# Fitting a helical minibinder to a DUF5680 protein

A tryptophan on a β-strand marks this site on the target, a DUF5680 domain-containing protein from Clostridia. Around it lie hydrophobic strand residues, a short helix and a lysine-bearing loop. The structures and binding effects here are computed, so they are plausible estimates rather than measurements.

Target: MLYEKGTSGCQNGRRWIPCFGRSGRPMPGMAGRKKNPAGRAPMISVMRKKIIFYMDTYLGGRLFTGEEAVWQKQEKAAVPIWSMNYSGRTLADSFDTGFLKEALGLVDEKKPFRGPALYRKGEYLYHCSSCGSLEWFQGQEEIYYGTVKIYECIFHGGAVA

Starting binder: DDEDEDEDEEELDAEVYILIRIYQRILQVLINRADQFSDKEKKEIMEDVEEFAKELRELAKKAGSNFDEKFKKLEEIVEELRKKLKK

Here is the predicted structure of the unmutated complex.
């Protein structure tokens, strides 16, 4: 069970470490004053509330694959209700995790899978192409620096029942 | 200490961006299923959603960037969910 490994290693499972293609960052640094080396940090992020769970699990770093999932607790067990699988890679040292995170925060509410269709900041260009709906979709995102592709990720997902 | 606070703010900005995306996704998943929840589940869902919003706002207060516009949009989505759950 992925809860057992990731959450216990991260001191109670309140770590929010989604994988955005940046390798070597399986967990955020400790809150400001505790910048410990990550060592063998778990590659699992879990958010738990009374009835809703969110989970992001991934393998790898520079080359990665993973899954985000939304779960609903029912009387006997939590059941998955939605997921997205993703695979991606960084292609150049100019890749900037901050730019990717900023782009992902600008997501269009109509297609809240990844980031917007287009976002530019300086030499960085984020592009995302997708089809379908939140219930059944697929797509890809890319980042360019100048004319050089430096990151790419493919994704797909939808309802789970 | 001051320099550590600045680095913490940038790290918190990134965390808030990520959590906003996660929250928007959760809200839309719930909206699409609003007619499938029991009365007990609807109540617990709204409690969870409100707790998410509170925690996210508290985190955003510590961040360097201003997220007011994004929270305004998130509140609109929450209200949409609330209306659907009342039916």
């Amino acid at each position: 069970m992925l809860y057992e490994k990731g959450t216990s290693g991260c001191q109670n499972g309140r770590r929010w470490i989604p994988c955005f293609g940046r390798s070597g960052r399986p967990m955020p640094g400790m809150a400001g004053r505790k910048k410990n080396p990550a060592g063998r940090a778990p590659m699992i992020s879990v958010m738990r509330k009374k009835i809703i769970f969110y989970m992001d699990t991934y393998l790898g770093g520079r080359l990665f694959t993973g899954e985000e999932a939304v779960w609903q607790k029912q009387e006997k067990a939590a059941v998955p209700i939605w997921s997205m699988n993703y695979s991606g890679r960084t292609l150049a040292d100019s890749f900037d995790t901050g730019f990717l995170k900023e782009a992902l925060g600008l997501v269009d509410e109509k297609k809240p899978f990844r980031g917007p269709a287009l976002y530019r900041k300086g030499e960085y260009l984020y592009h995302c192409s997708s089809c379908g709906s939140l219930e059944w979709f697929q797509g890809q995102e890319e980042i360019y620096y100048g004319t050089v592709k430096i990151y790419e990720c493919i994704f797909h997902g939808g309802a789970v029942a | 200490d001051d320099e550590d606070e600045d680095e913490d703010e940038e790290e918190l900005d990134a965390e808030v961006y990520i959590l906003i995306r996660i929250y928007q996704r959760i809200l839309q998943v719930l909206i699409n299923r609003a007619d499938q929840f029991s009365d007990k589940e609807k109540k617990e869902i709204m409690e969870d959603v409100e707790e998410f919003a509170k925690e996210l706002r508290e985190l955003a207060k510590k961040a360097g960037s201003n997220f007011d516009e994004k929270f305004k949009k998130l509140e609109e989505i929450v209200e949409e969910l609330r209306k659907k759950l009342k039916k």

The binder's first helix crosses the target's W82, while its second lies along the target's K49–I52 segment. Each mutant is compared with its parent, the best design so far.

## L19F and R33A

In binder helix 1, L19 touches target W16, while R33 bonds to the target's I81 backbone and pairs with its E135. Under these replacements, predicted affinity holds roughly steady, and the parent stays. F19 meets target M47 instead, and A33 makes no lasting contact. The arginine seems dispensable, unless the phenylalanine compensates.

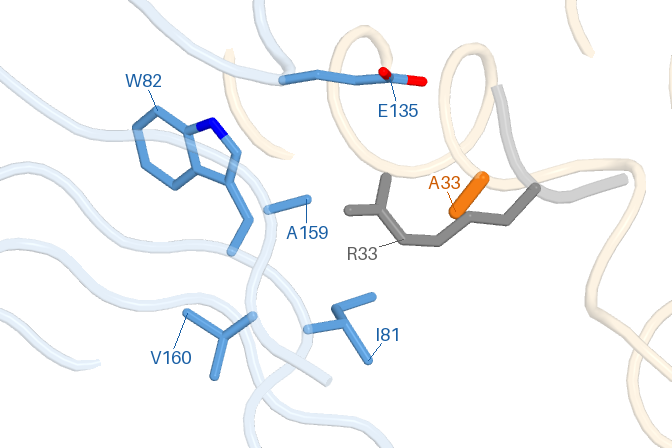
R33A near target I81 and E135, with the old side chain gray, the new one orange and target residues blue. Each close-up shows one of several predicted models, with close polar atoms joined by dashes; the discussion ignores those that don't recur across predictions.

## Y17P, R33E and E55D

Binder Y17 rests on target G105, R33 engages target I81 and E135, and E55 pairs with target K49. Against the parent, this mutant is predicted to be essentially unchanged, and is not kept. P17 and D55 preserve their contacts, while E33 only grazes the target, again suggesting that the arginine contributes little.

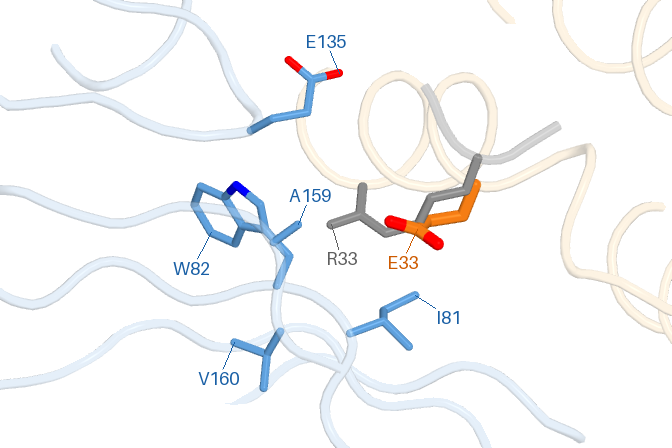
R33E beside target I81, E135 and A159.

## I26V and K70R

Binder I26 touches target I52, and K70, in helix 3, brushes target G105 and L106. Following these replacements, the binder is expected to bind about as strongly as before, so the parent stands. V26 meets target Y54, and R70 bonds to the target backbone at E102 and G105. These new contacts bring no evident benefit.

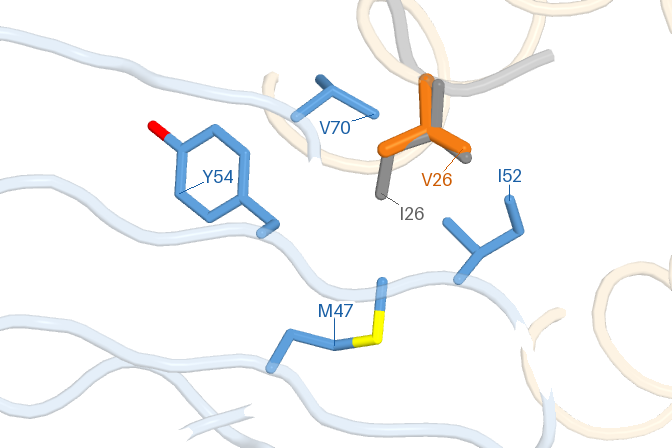
I26V among target M47, I52, Y54 and V70.

## R33A and F52M

Binder R33 engages target I81 and E135, while F52, in helix 2, lies against target M47 and K49. Computed affinity stays about level, and neither replacement is kept. A33 loses contact, but M52 retains both partners, so a flexible hydrophobic chain can apparently stand in for the ring.

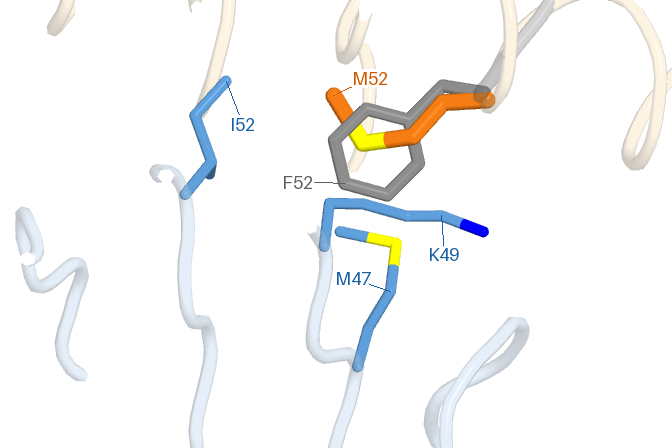
F52M beside target M47, K49 and I52.

## F37D and D48S

Binder loop residue F37 touches target Q72, and D48 hydrogen-bonds to the target backbone at K50, I51 and I52. The replacements are predicted to make a poorer binder and are dropped. D37 bonds to target Q72, but S48 loses the backbone bonds. Serine is probably too short to reach those amides, though losing the ring may also cost something.

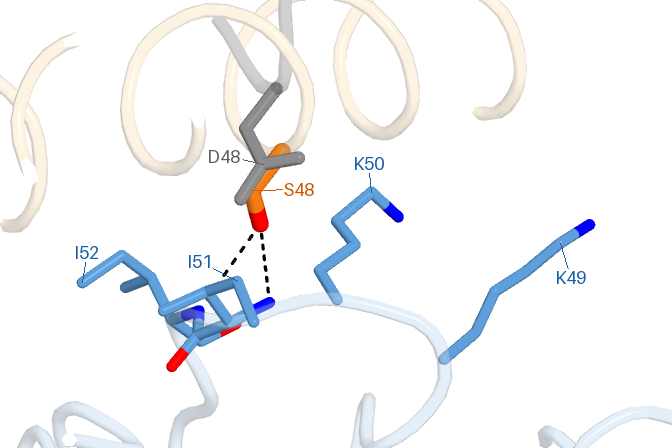
D48S against target K49 through I52.

## I22V, E44H and D48E

Binder I22 touches target Y54, E44 lies against target K50 and I51, and D48 holds the adjacent target backbone. This mutant binds more weakly in the model and is discarded. V22 keeps its partner, H44 loses target K50, and E48 bonds only to target I51. Glutamate preserves the charge, so its extra length may be the trouble, although it is not tested alone.

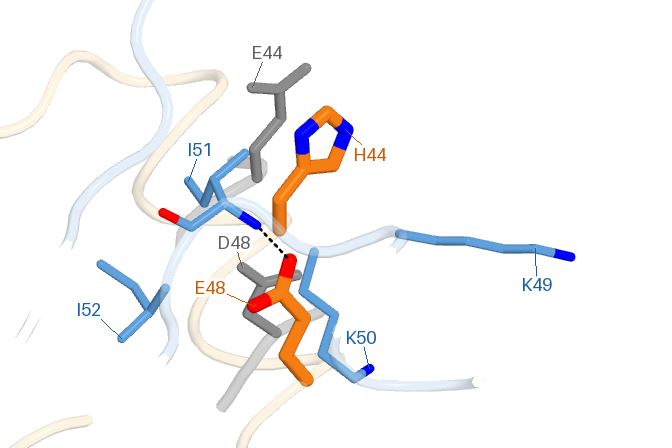
D48E and E44H beside target K50, I51 and I52.

## D8H, R21V and I26Q

Binder D8 has no lasting contact, R21 touches target L104 near the like-charged target R114, and I26 meets target I52. Predicted affinity hardly moves, and the parent remains. H8 stays free, V21 still touches target L104, and Q26 meets target Y54. These positions appear tolerant.

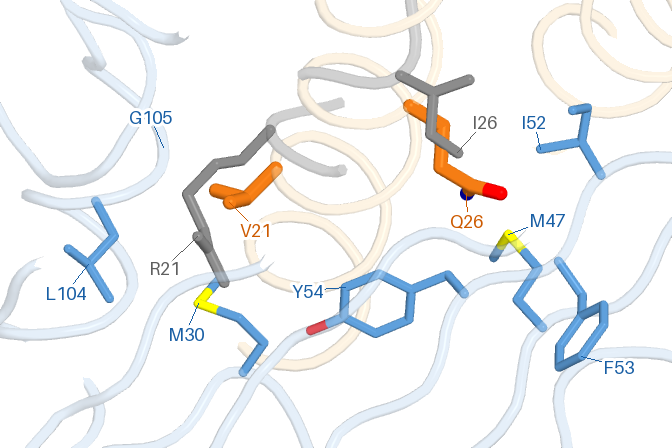
R21V and I26Q with target I52, Y54 and L104.

## R33K, E47N and D48N

Binder R33 and E47 form salt bridges with target E135 and K50 respectively, and D48 grips the target backbone. The prediction is a binder much like the parent, which is retained. Both bridges disappear, yet N48 still bonds to the backbone of target I51 and I52. Asparagine has aspartate's reach, suggesting that geometry matters more here than charge.

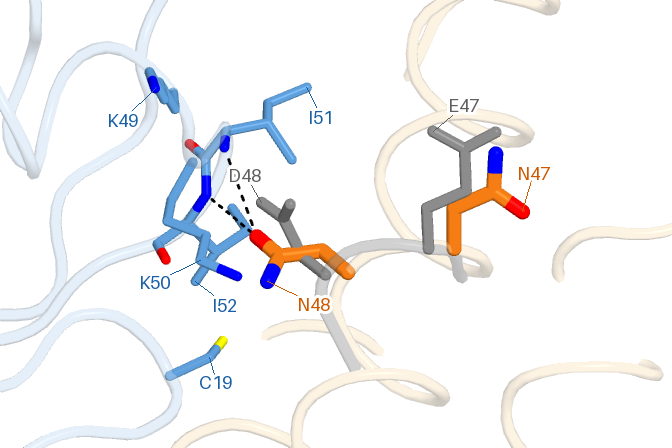
D48N and E47N near target C19, K50, I51 and I52.

## R25Y and E55P

Binder R25 lies on target W82, pairs with target E68 and bonds to the target backbone at P112 and F113. Binder E55 pairs with target K49. Following these replacements, modelled binding is weaker, and both are dropped. Y25 keeps the backbone bonds but loses target W82 and E68, while P55 loses its partner. The rigid ring may fit poorly, or proline may disturb helix 2.

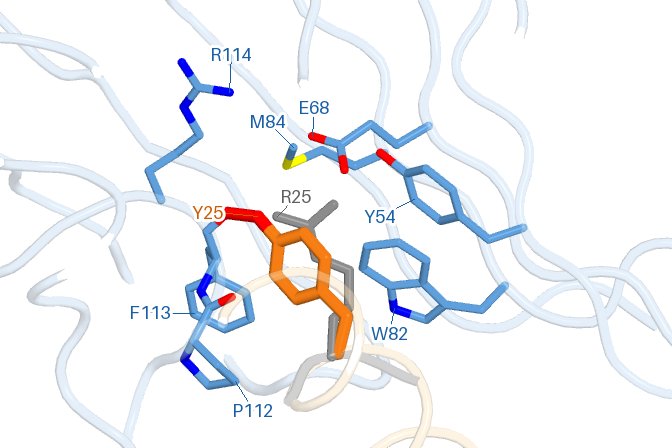
R25Y among target E68, W82, P112 and F113.

## Y17E, V29A and E44D

Binder Y17 touches target G105, V29 nestles among target I81, W82 and L134, and E44 meets target K50 and I51. Predicted affinity goes down, so the parent stays. D44 gains a salt bridge to target K50, but E17 scarcely reaches its partner and A29 retains only target W82. Lost hydrophobic packing is a likely cause.

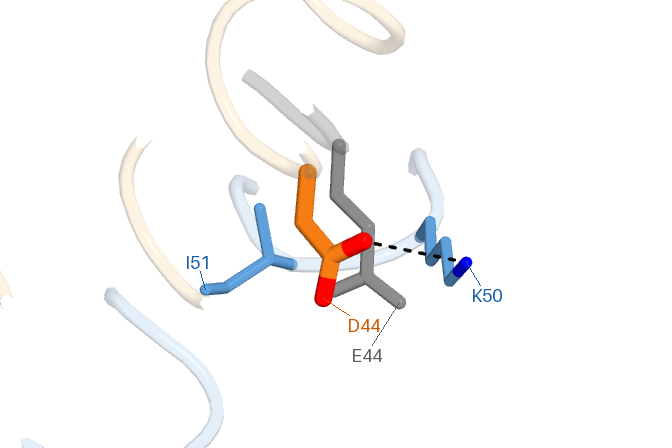
E44D beside target K50 and I51.

## I18E and L19F

Binder I18 leans on target K101, and L19 on target W16. Together the replacements are predicted to give a better binder, which becomes the parent. E18 keeps its packing and adds a salt bridge to target K101, F19 meets target M47, and the binder shifts to bring Y17 and I20 further onto the target helix. Charge pairing plausibly helps, since L19F brought no gain alongside R33A, but neither replacement is isolated.

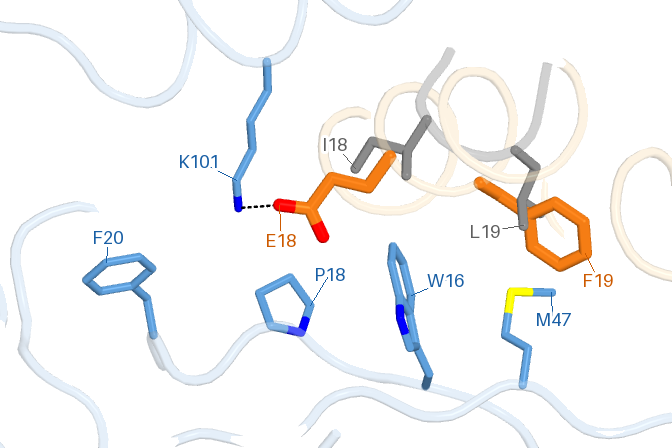
I18E and L19F with target W16, M47 and K101.

## E44Y and F52D

Binder E44 touches target K50 and I51, and F52 covers target M47 and K49. This mutant is expected to bind more weakly than the new parent and is set aside. Y44 only skims target I51, while D52 pairs with target K49 but leaves target M47. The salt bridge apparently cannot repay the packing lost at both positions.

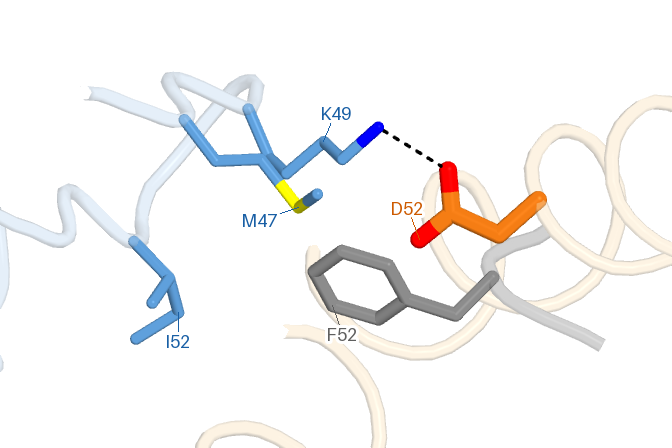
F52D near target M47, K49 and I52.

## I20V, Y23L and F52Q

Binder I20 touches target G105, Y23 has no lasting partner, and F52 rests on target M47 and K49. Computed affinity falls, and the parent is kept. None of the new side chains holds a steady contact, and binder Y17 and E18 lose packing too. This fits a need for hydrophobicity at position 52 without proving it.

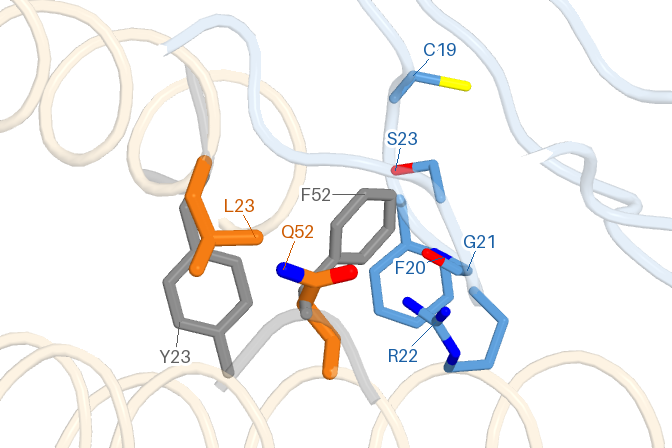
F52Q and Y23L near target C19 through S23, with the old binder laid onto the new pose.

## V29F and E41N

Binder V29 sits against target V70, I81 and W82, while E41 touches target I51 and bonds to target Q72. The replacements are predicted to leave a far poorer binder and are rejected. F29 trades target V70 for L134 and A159, and N41 loses the hydrogen bond. The pose shifts, perhaps because the ring is too bulky, though the lost bond may share the blame.

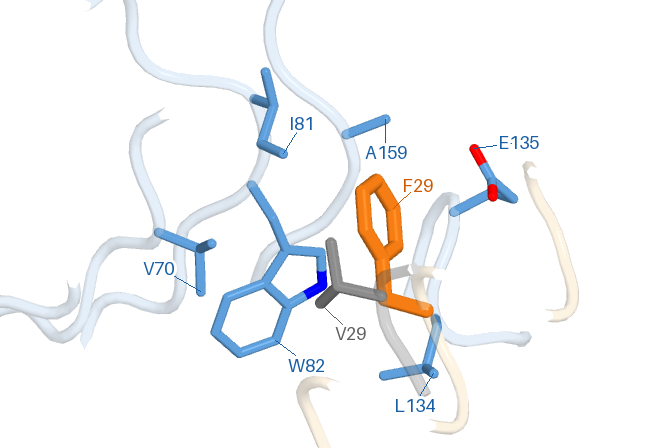
V29F among target V70, I81, W82, L134 and A159.

## V29E, F52M and L59A

Binder V29 occupies that same hydrophobic patch, F52 touches target M47 and K49, and L59 has no steady partner. Modelled binding weakens, and the parent stands. E29 retains only target W82 and approaches target E135, M52 loses target M47, and A59 remains free. Since F52M was tolerated earlier, suspicion falls on a carboxylate placed near a like charge, although L59A could affect the fold.

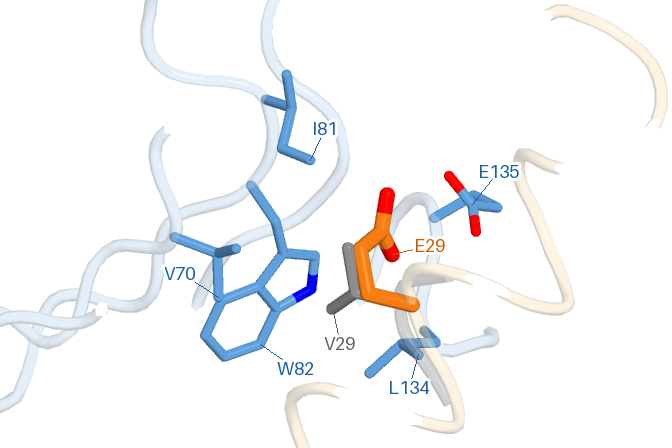
V29E beside target W82 and E135.

## A14L, R25L and N32M

Binder A14 touches target K101, R25 engages target E68, W82, P112 and F113, and N32 meets target L134. Under these replacements, predicted affinity goes up, and the mutant becomes the parent. L14 adds target G98, L25 settles against target Y54, W82 and P112, and M32 extends to target E135 and A159. Broader nonpolar packing seems to outweigh the arginine's lost polar bonds, but the credit belongs to the set.

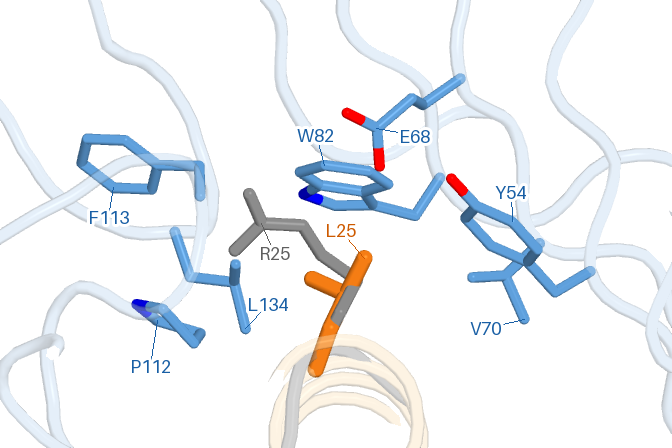
R25L among target Y54, E68, W82 and P112.

## D4Y, Q28Y and K70V

Binder D4 has no lasting contact, Q28 touches target E109 and P112 and bonds to the former's backbone, and K70 brushes the target helix. The predicted result is a largely unchanged binder, so the parent stays. Y28 keeps the packing without the bond, Y4 stays free, and V70 grazes target V107. That hydrogen bond appears optional.

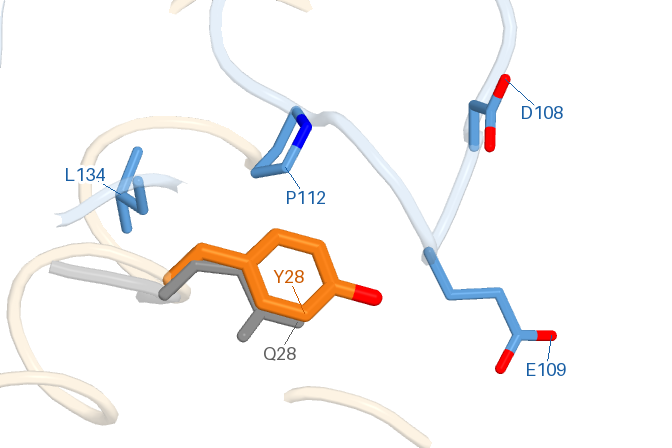
Q28Y beside target E109 and P112.

## The design with A14L, I18E, L19F, R25L and N32M

The best design carries these five replacements, all in helix 1. It is predicted to bind better than the starting binder, and its interface is modelled with confidence.

Final binder: DDEDEDEDEEELDLEVYEFIRIYQLILQVLIMRADQFSDKEKKEIMEDVEEFAKELRELAKKAGSNFDEKFKKLEEIVEELRKKLKK

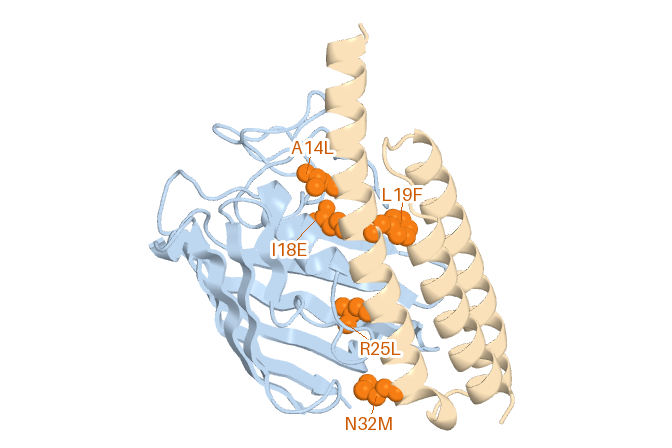
The whole final complex, with the target pale blue, the binder pale orange and side chains that differ from the start as orange spheres.

## What this target wants

The predictions favor a hydrophobic stripe on binder helix 1 around target W82: leucine at 25, a compact valine at 29 and methionine at 32. Earlier in that helix, they favor leucine at 14 and glutamate at 18 against target K101, accompanied by phenylalanine at 19 on target M47. On helix 2, they favor aspartate or asparagine at 48 to accept hydrogen bonds from the target backbone, and phenylalanine or methionine at 52.

The choices to avoid, each seen only in combination, are alanine, phenylalanine or glutamate at binder position 29, serine or glutamate at 48, polar residues at 52, and tyrosine at 25 with proline at 55. Binder positions 21, 26, 33 and 70 appear more forgiving.